Designing a minibinder against CdaR

The target is the carbohydrate diacid transcriptional activator CdaR from Clostridium magnum, possibly a single domain of it.

Target sequence: MEECSENIDVVDFCHPSLLQLIDYDKKNNTLHAHTLYSYLMNNKSKAKTALALNISRNTLIYRINQINKIIKKDLSDENFAFKLLFSYKVLEFAGEEDNVFGRKNTPMVHETRG

Starting binder sequence: HEEDFAARFEALAERARALLASGRADPRLVRFALHLAEPLEELAKQMEEYFEERREDERARRERAEFLRIMRDTYRRVERLIDRLESEADQ

Computed backbone of the complex, before any changes:
């Protein structure tokens, strides 16, 4: 991923907290970046997010607490949430959805051609 | 207006679409620039509406100031990408 030298500075468009969370997920075999995305897309509703992810509310609360420990920033801050959502959009285009949504160590930009 | 970031991101998207139509720049990178500029236009509109609805809230007014700083920084980053692509297209 960081070895894709011909990409533009995709990392420069992503908030470092999201990159940190993705790195944590790779090292720990977790899905925290996916959980955070679903949380933001469900207007930070724990009830809606737990339903969307098909997990218990207690499991979601635990994951959100872990995410908060890792990123150490206030998710209720609408400007921070905006930066995160923009970062997810960047990763989506760069073909890095698998790193966010459950596939680890998978090369990202196989199908990109000019 | 300089603080009308929706209009400013729309203008960046138009520049990226022109680059794509010209065929003179790397289409993957031009499509990346467009992929950034178009949703930024919409998000800027949504955030302006959010802050307008809360214009009498002192805390929201302070948050809007930070939002504008974020938009300026984001705009300059996308603008630099498009500037590079236009420069390369002219070679």

All structures and binding effects here are computed predictions, not experimental findings.

1. Which is predicted to bind more strongly, the binder's Leu36Gln variant or the reference (the best design so far, here the starting one)? The reference is. This replacement puts a polar amide in place of a hydrophobic side chain in helix 2. Neither design docks convincingly, so contacts cannot explain the difference.

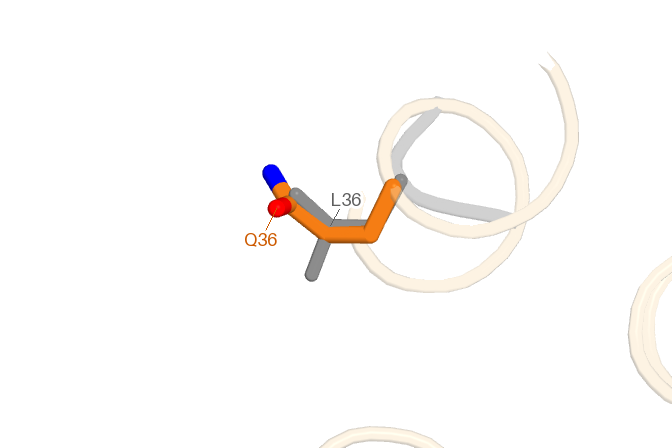
Leu36Gln, with the old side chain gray and the new one orange; target residues would be blue, but none is near enough to draw. Each close-up shows one of several predicted models, with close polar atoms joined by dashes; the discussion ignores those that don't recur across predictions.

2. How does Met71Glu+Arg77Gln affect the computed favourability of binding? It goes up, and this variant becomes the reference. The binder now docks credibly, with Gln77 in helix 3 hydrogen-bonding to the backbone of target Asp12 and resting against target Phe13. Glu71 makes no lasting contact, but the two replacements arrive together, so neither can take sole credit.

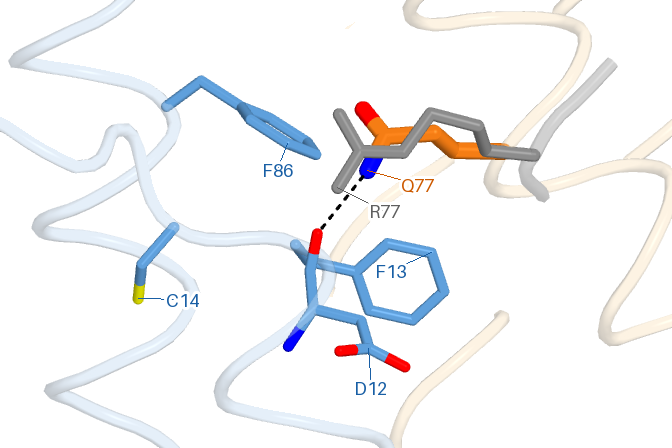
Arg77Gln with target Asp12, Phe13, Cys14 and Phe86.

3. What is Glu2Asp likely to do to binding? It is predicted to enhance it, and the replacement is kept. This loop residue near the binder's N-terminus retains its charge and shortens by one carbon. Neither form touches the target consistently, leaving the gain unexplained.

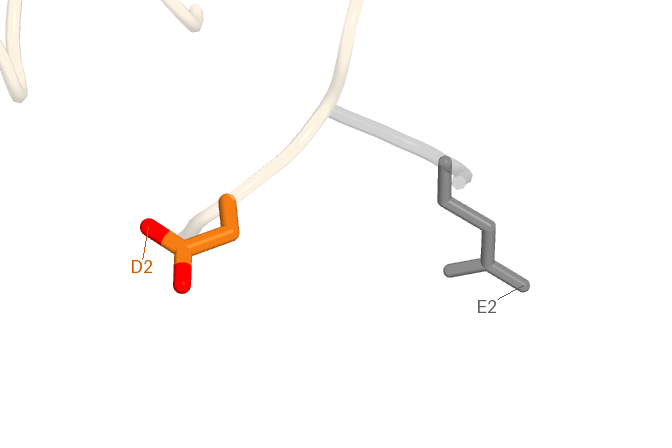
Glu2Asp, with no target residue near enough to draw.

4. Does the Leu29Ala+Phe32Ala variant lose predicted affinity? Yes, a great deal, and it no longer docks reliably. In the reference, helix 2 lays Phe32 on target Val10, Val90 and Phe93, while Leu29 has no persistent contact. Removing the ring from that hydrophobic patch is a plausible cause, though losing Leu29 may also matter.

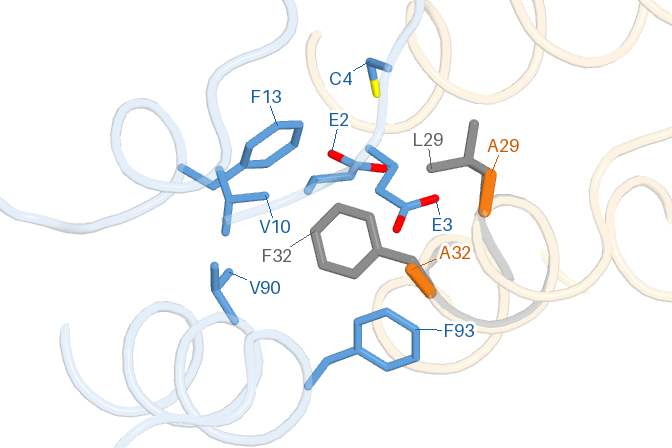
Leu29Ala+Phe32Ala, overlaid on the earlier pose, with target residues including Val10, Phe13, Val90 and Phe93.

5. How does Glu66Arg rank against the reference? The reference is predicted to bind more strongly. In helix 3, Glu66 only grazes target Asn79, whereas Arg66 forms a salt bridge with target Asp77. The binder's His35 also gains contact with target Lys89, but Leu36 leaves target Phe13 and Gln77 loses its hydrogen bond. An exposed ion pair may be worth too little to offset those losses.

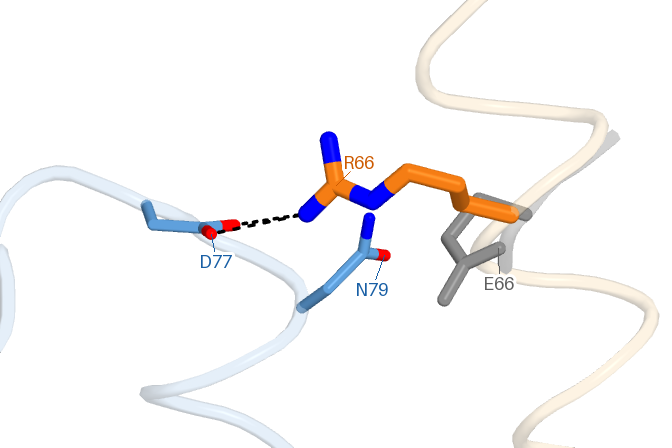
Glu66Arg with target Asp77 and Asn79.

6. What does Leu36Trp do to the modelled favourability of binding? It falls sharply. The binder's Leu36 nestles among target Phe13, Phe86, Lys89 and Val90, and with tryptophan there is no dependable binding pose. The double ring is probably too bulky for a site that leucine already fills.

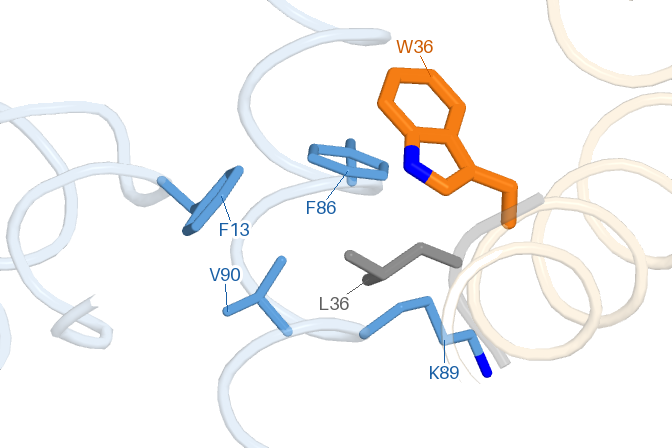
Leu36Trp with target Phe13, Phe86, Lys89 and Val90.

7. How is Leu43Ile expected to change binding? It likely diminishes it. Both side chains reach from helix 2 to target Phe82, and the variant even adds contact between binder Thr74 and that ring. The contacts do not account for the decline, although isoleucine's branching near the backbone generally suits a helix less well.

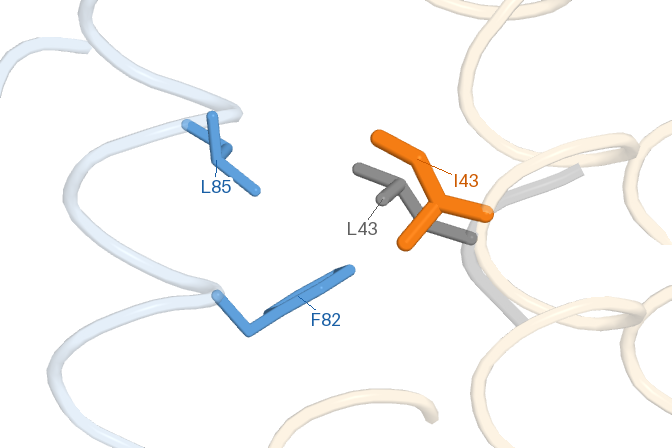
Leu43Ile with target Phe82 and Leu85.

8. Does Phe67Ser+Ile70Gly cost predicted affinity? No, it brings a large gain, and both replacements are carried forward. In helix 3, Phe67 lies against target Asn79 and Phe82, and Ile70 against those two and Lys83; serine and glycine merely brush this surface. Binder Met47 now reaches target Phe82, and Tyr50 moves from target Glu78 to Asn43. Removing bulk may let the helices settle better, even though Leu36 loses target Phe13, Gln77 loses its hydrogen bond, and Glu63 approaches the like-charged target Glu78.

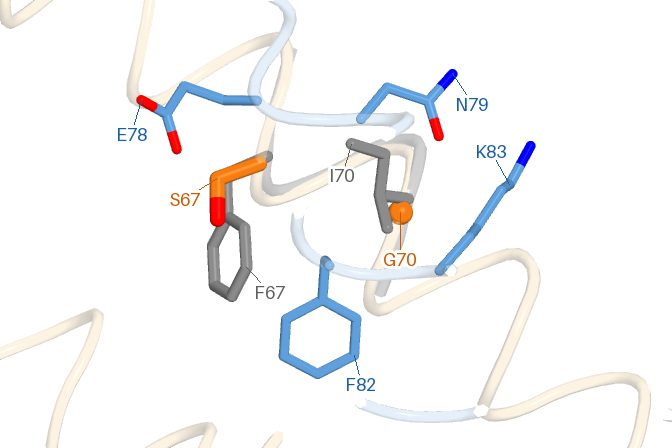
Phe67Ser+Ile70Gly with target Glu78, Asn79, Phe82 and Lys83.

9. Which has the stronger predicted binding, His35Tyr or the reference? The reference does. From helix 2, His35 hydrogen-bonds to the backbone of target Lys89 and lies against target Glu92 and Phe93. Tyrosine keeps the packing but bonds to Glu92 instead, and binder Arg28 loses target Phe93. The longer side chain may fit this spot less neatly.

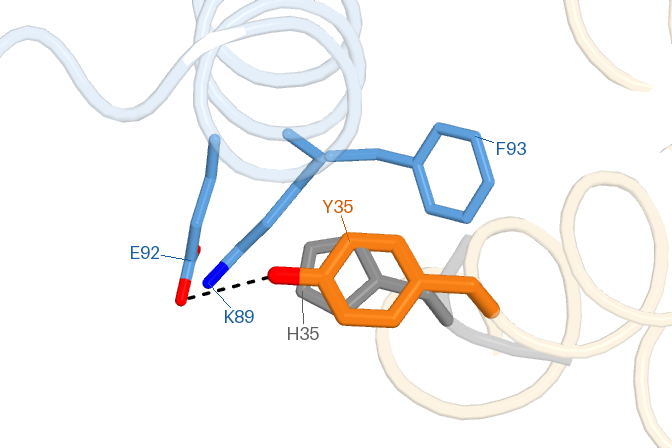
His35Tyr with target Lys89, Glu92 and Phe93.

10. How is the computed favourability of binding affected by His35Leu? It goes down a long way. Leucine touches only target Phe93 and cannot hydrogen-bond through its side chain. Binder Arg28 also parts from target Phe93, and Phe32 from target Val10. Hydrophobicity alone seems insufficient at a position that favors a polar ring.

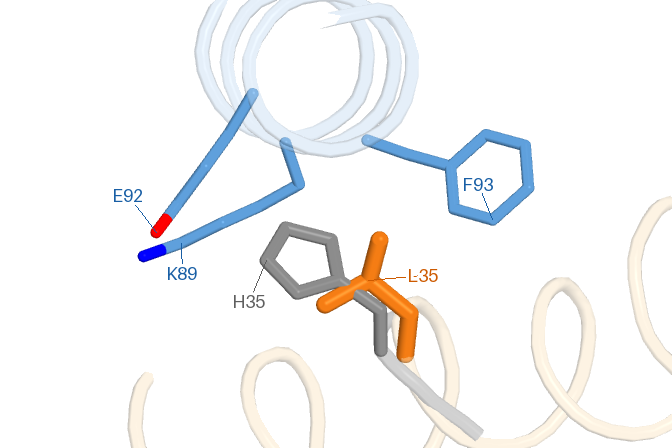
His35Leu with target Lys89, Glu92 and Phe93.

11. What is Leu36Ala likely to do to binding? It is predicted to weaken it greatly. Leucine contacts target Phe86, Lys89 and Val90, whereas alanine scarcely reaches Phe86, and binder Gln77 loses that ring too. A methyl group probably leaves the site underfilled, so the fit can suffer from too little volume as well as too much.

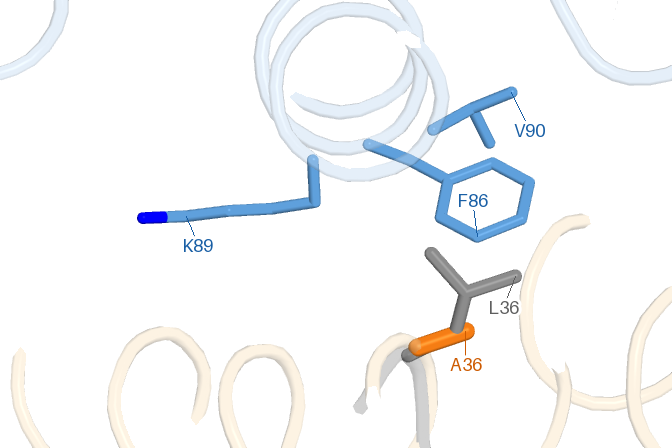
Leu36Ala with target Phe86, Lys89 and Val90.

12. Does the His35Trp variant lose modelled affinity? Yes, it does. Tryptophan preserves both the hydrogen bond to the target's Lys89 backbone and the packing on Glu92 and Phe93, so the contacts offer no explanation. Taken with tyrosine and leucine, it suggests that histidine's compact size matters alongside its polarity.

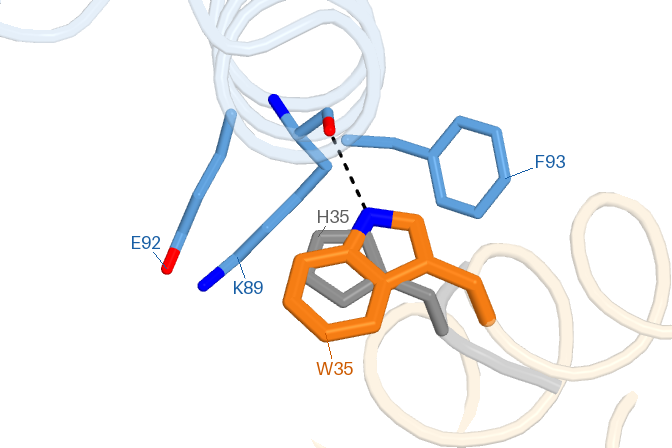
His35Trp with target Lys89, Glu92 and Phe93.

13. Where does Glu63Arg+Glu66Arg rank against the reference? It is predicted to bind more weakly. Binder Glu63 and Glu66 sit near the like-charged target Glu78 and Asp77, respectively, and the arginines turn both pairings into salt bridges. However, Arg63 comes close to the positive target Lys44, and position 66 gives up its packing on Glu78 and its hydrogen bond to that backbone, touching target Asn79 instead. These costs may cancel the appeal of opposite charges.

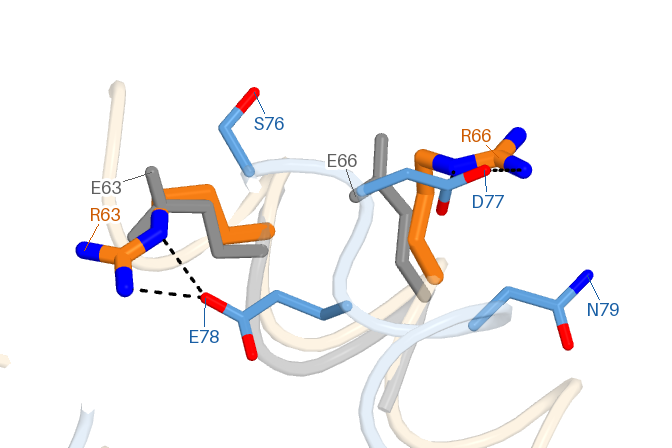
Glu63Arg+Glu66Arg with target Ser76, Asp77, Glu78 and Asn79.

14. How does Phe32Tyr shift the predicted favourability of binding? It goes down. Phenylalanine touches target Val10, Phe13, Val90 and Phe93; tyrosine loses both valines and picks up Ile8. Binder Leu43 gains target Lys89, but Arg28, Leu36 and Gln77 each lose a contact. The hydroxyl probably displaces the ring from its nonpolar seat.

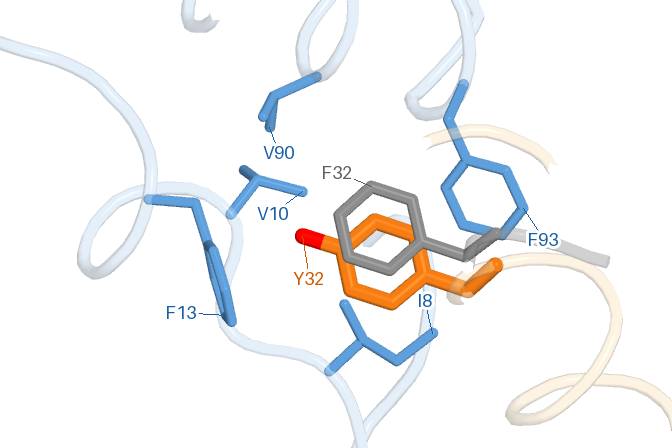
Phe32Tyr with target Ile8, Val10, Phe13, Val90 and Phe93.

15. What is the expected effect of Pro39Thr+Thr74Met on binding? It likely diminishes it. Thr39 in helix 2 touches target Lys89 as proline does, while Met74 in helix 3 adds target Lys83 to threonine's contacts with Phe82 and Phe86. Binder Leu36 trades target Lys89 for Phe13, and Arg28 and Gln77 lose their aromatic partners. The interface seems to shift, but neither replacement can be singled out.

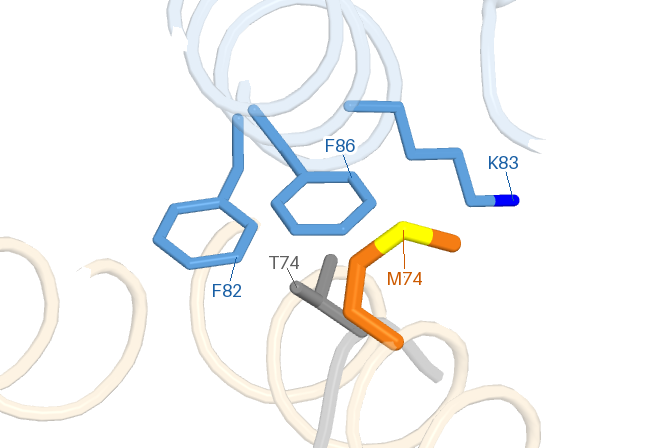
Thr74Met with target Phe82, Lys83 and Phe86.

16. Does the Pro39Tyr variant lose predicted affinity? No, affinity is roughly preserved, and the reference stays. Both residues lie against target Lys89. Gains elsewhere, including a hydrogen bond from the binder's Gly70 backbone to target Asn79, appear to balance losses such as His35's hydrogen bond. Position 39 seems to have room for a large ring without profiting from it.

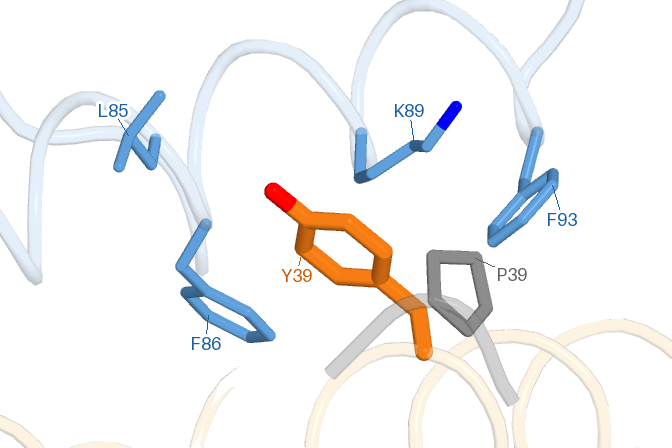
Pro39Tyr with target Leu85, Phe86, Lys89 and Phe93.

17. Which is modelled to bind more strongly, Ser67Phe or the reference? The reference is. Serine skims target Glu78, Asn79 and Phe82, while the restored ring presses on Phe82. Binder His35 and Gly70 gain contacts, but Met47 loses target Phe82 and Tyr50 loses target Asn43. This reversal isolates position 67: with Gly70 present, a small residue is favored, perhaps because it lets helix 2 approach.

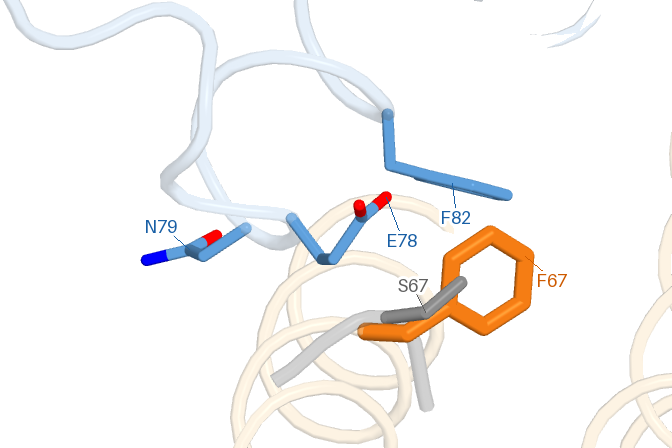
Ser67Phe with target Glu78, Asn79 and Phe82.

18. How is the computed favourability of binding affected by Leu40Met? It goes up, making this variant the reference. Both side chains extend from helix 2 to target Phe82 and Phe86. The binder's Gly70 backbone gains a hydrogen bond to target Asn79, and Thr74 reaches target Lys83. Flexible, unbranched methionine may conform better to the two rings and let helix 3 settle.

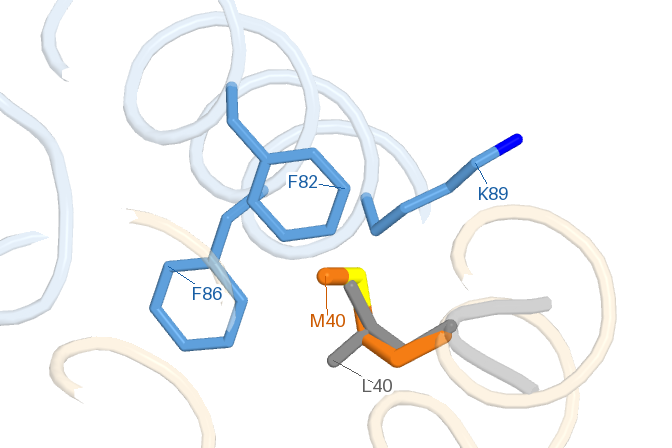
Leu40Met with target Phe82, Phe86 and Lys89.

19. What is Leu36Tyr likely to do to binding? It is predicted to reduce it severely. Leucine's contacts with target Phe86, Lys89 and Val90 give way to an uncertain pose. As with tryptophan, an aromatic ring seems too large for a site that favors a medium-sized aliphatic side chain.

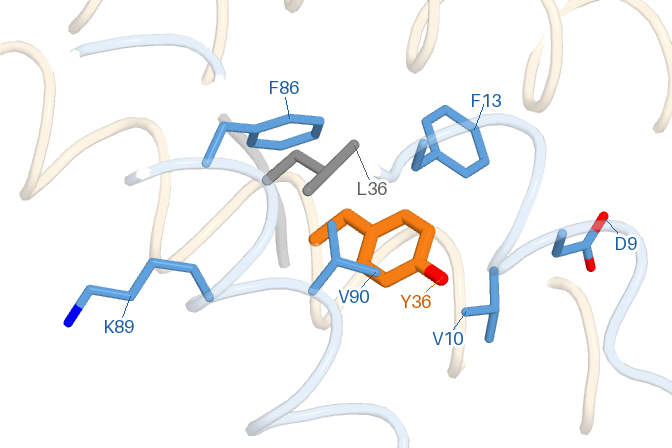
Leu36Tyr with target residues including Phe13, Phe86, Lys89 and Val90.

The best design overall is the variant from step 18, carrying Glu2Asp+Leu40Met+Phe67Ser+Ile70Gly+Met71Glu+Arg77Gln. It has a confidently modelled interface and is predicted to bind far more strongly than the starting design.

Final binder sequence: HDEDFAARFEALAERARALLASGRADPRLVRFALHLAEPMEELAKQMEEYFEERREDERARRERAESLRGERDTYRQVERLIDRLESEADQ

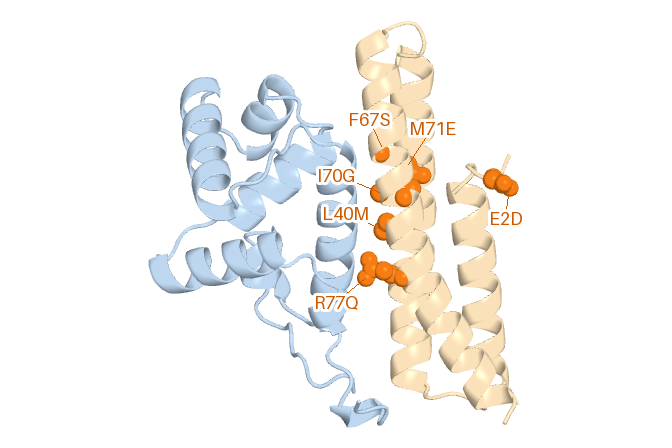
The final complex, with the target pale blue, the binder pale orange and side chains that differ from the start as orange spheres.

The predictions favor a binder whose helices 2 and 3 cover the target's Phe13, Phe82, Phe86, Val90 and Phe93 with closely fitted side chains. On helix 2, that means phenylalanine at 32 for the nonpolar patch, compact polar histidine at 35 for the target's Lys89 backbone, leucine at 36 and 43, and methionine at 40. On helix 3, they favor serine at 67 with glycine at 70 opposite target Asn79 and Phe82. Gln77, introduced together with Glu71, ends up against target Phe86, while binder Asp73 forms a salt bridge with target Lys83, a pairing never tested separately.

The predictions disfavor shrinking, enlarging or adding polarity to binder position 36, adding a hydroxyl at 32, swapping His35 for leucine or a larger ring, and restoring bulk at 67. They also disfavor arginine at 66, alone or with arginine at 63, despite the new salt bridges. On this target, fit appears to matter more than added charge pairs.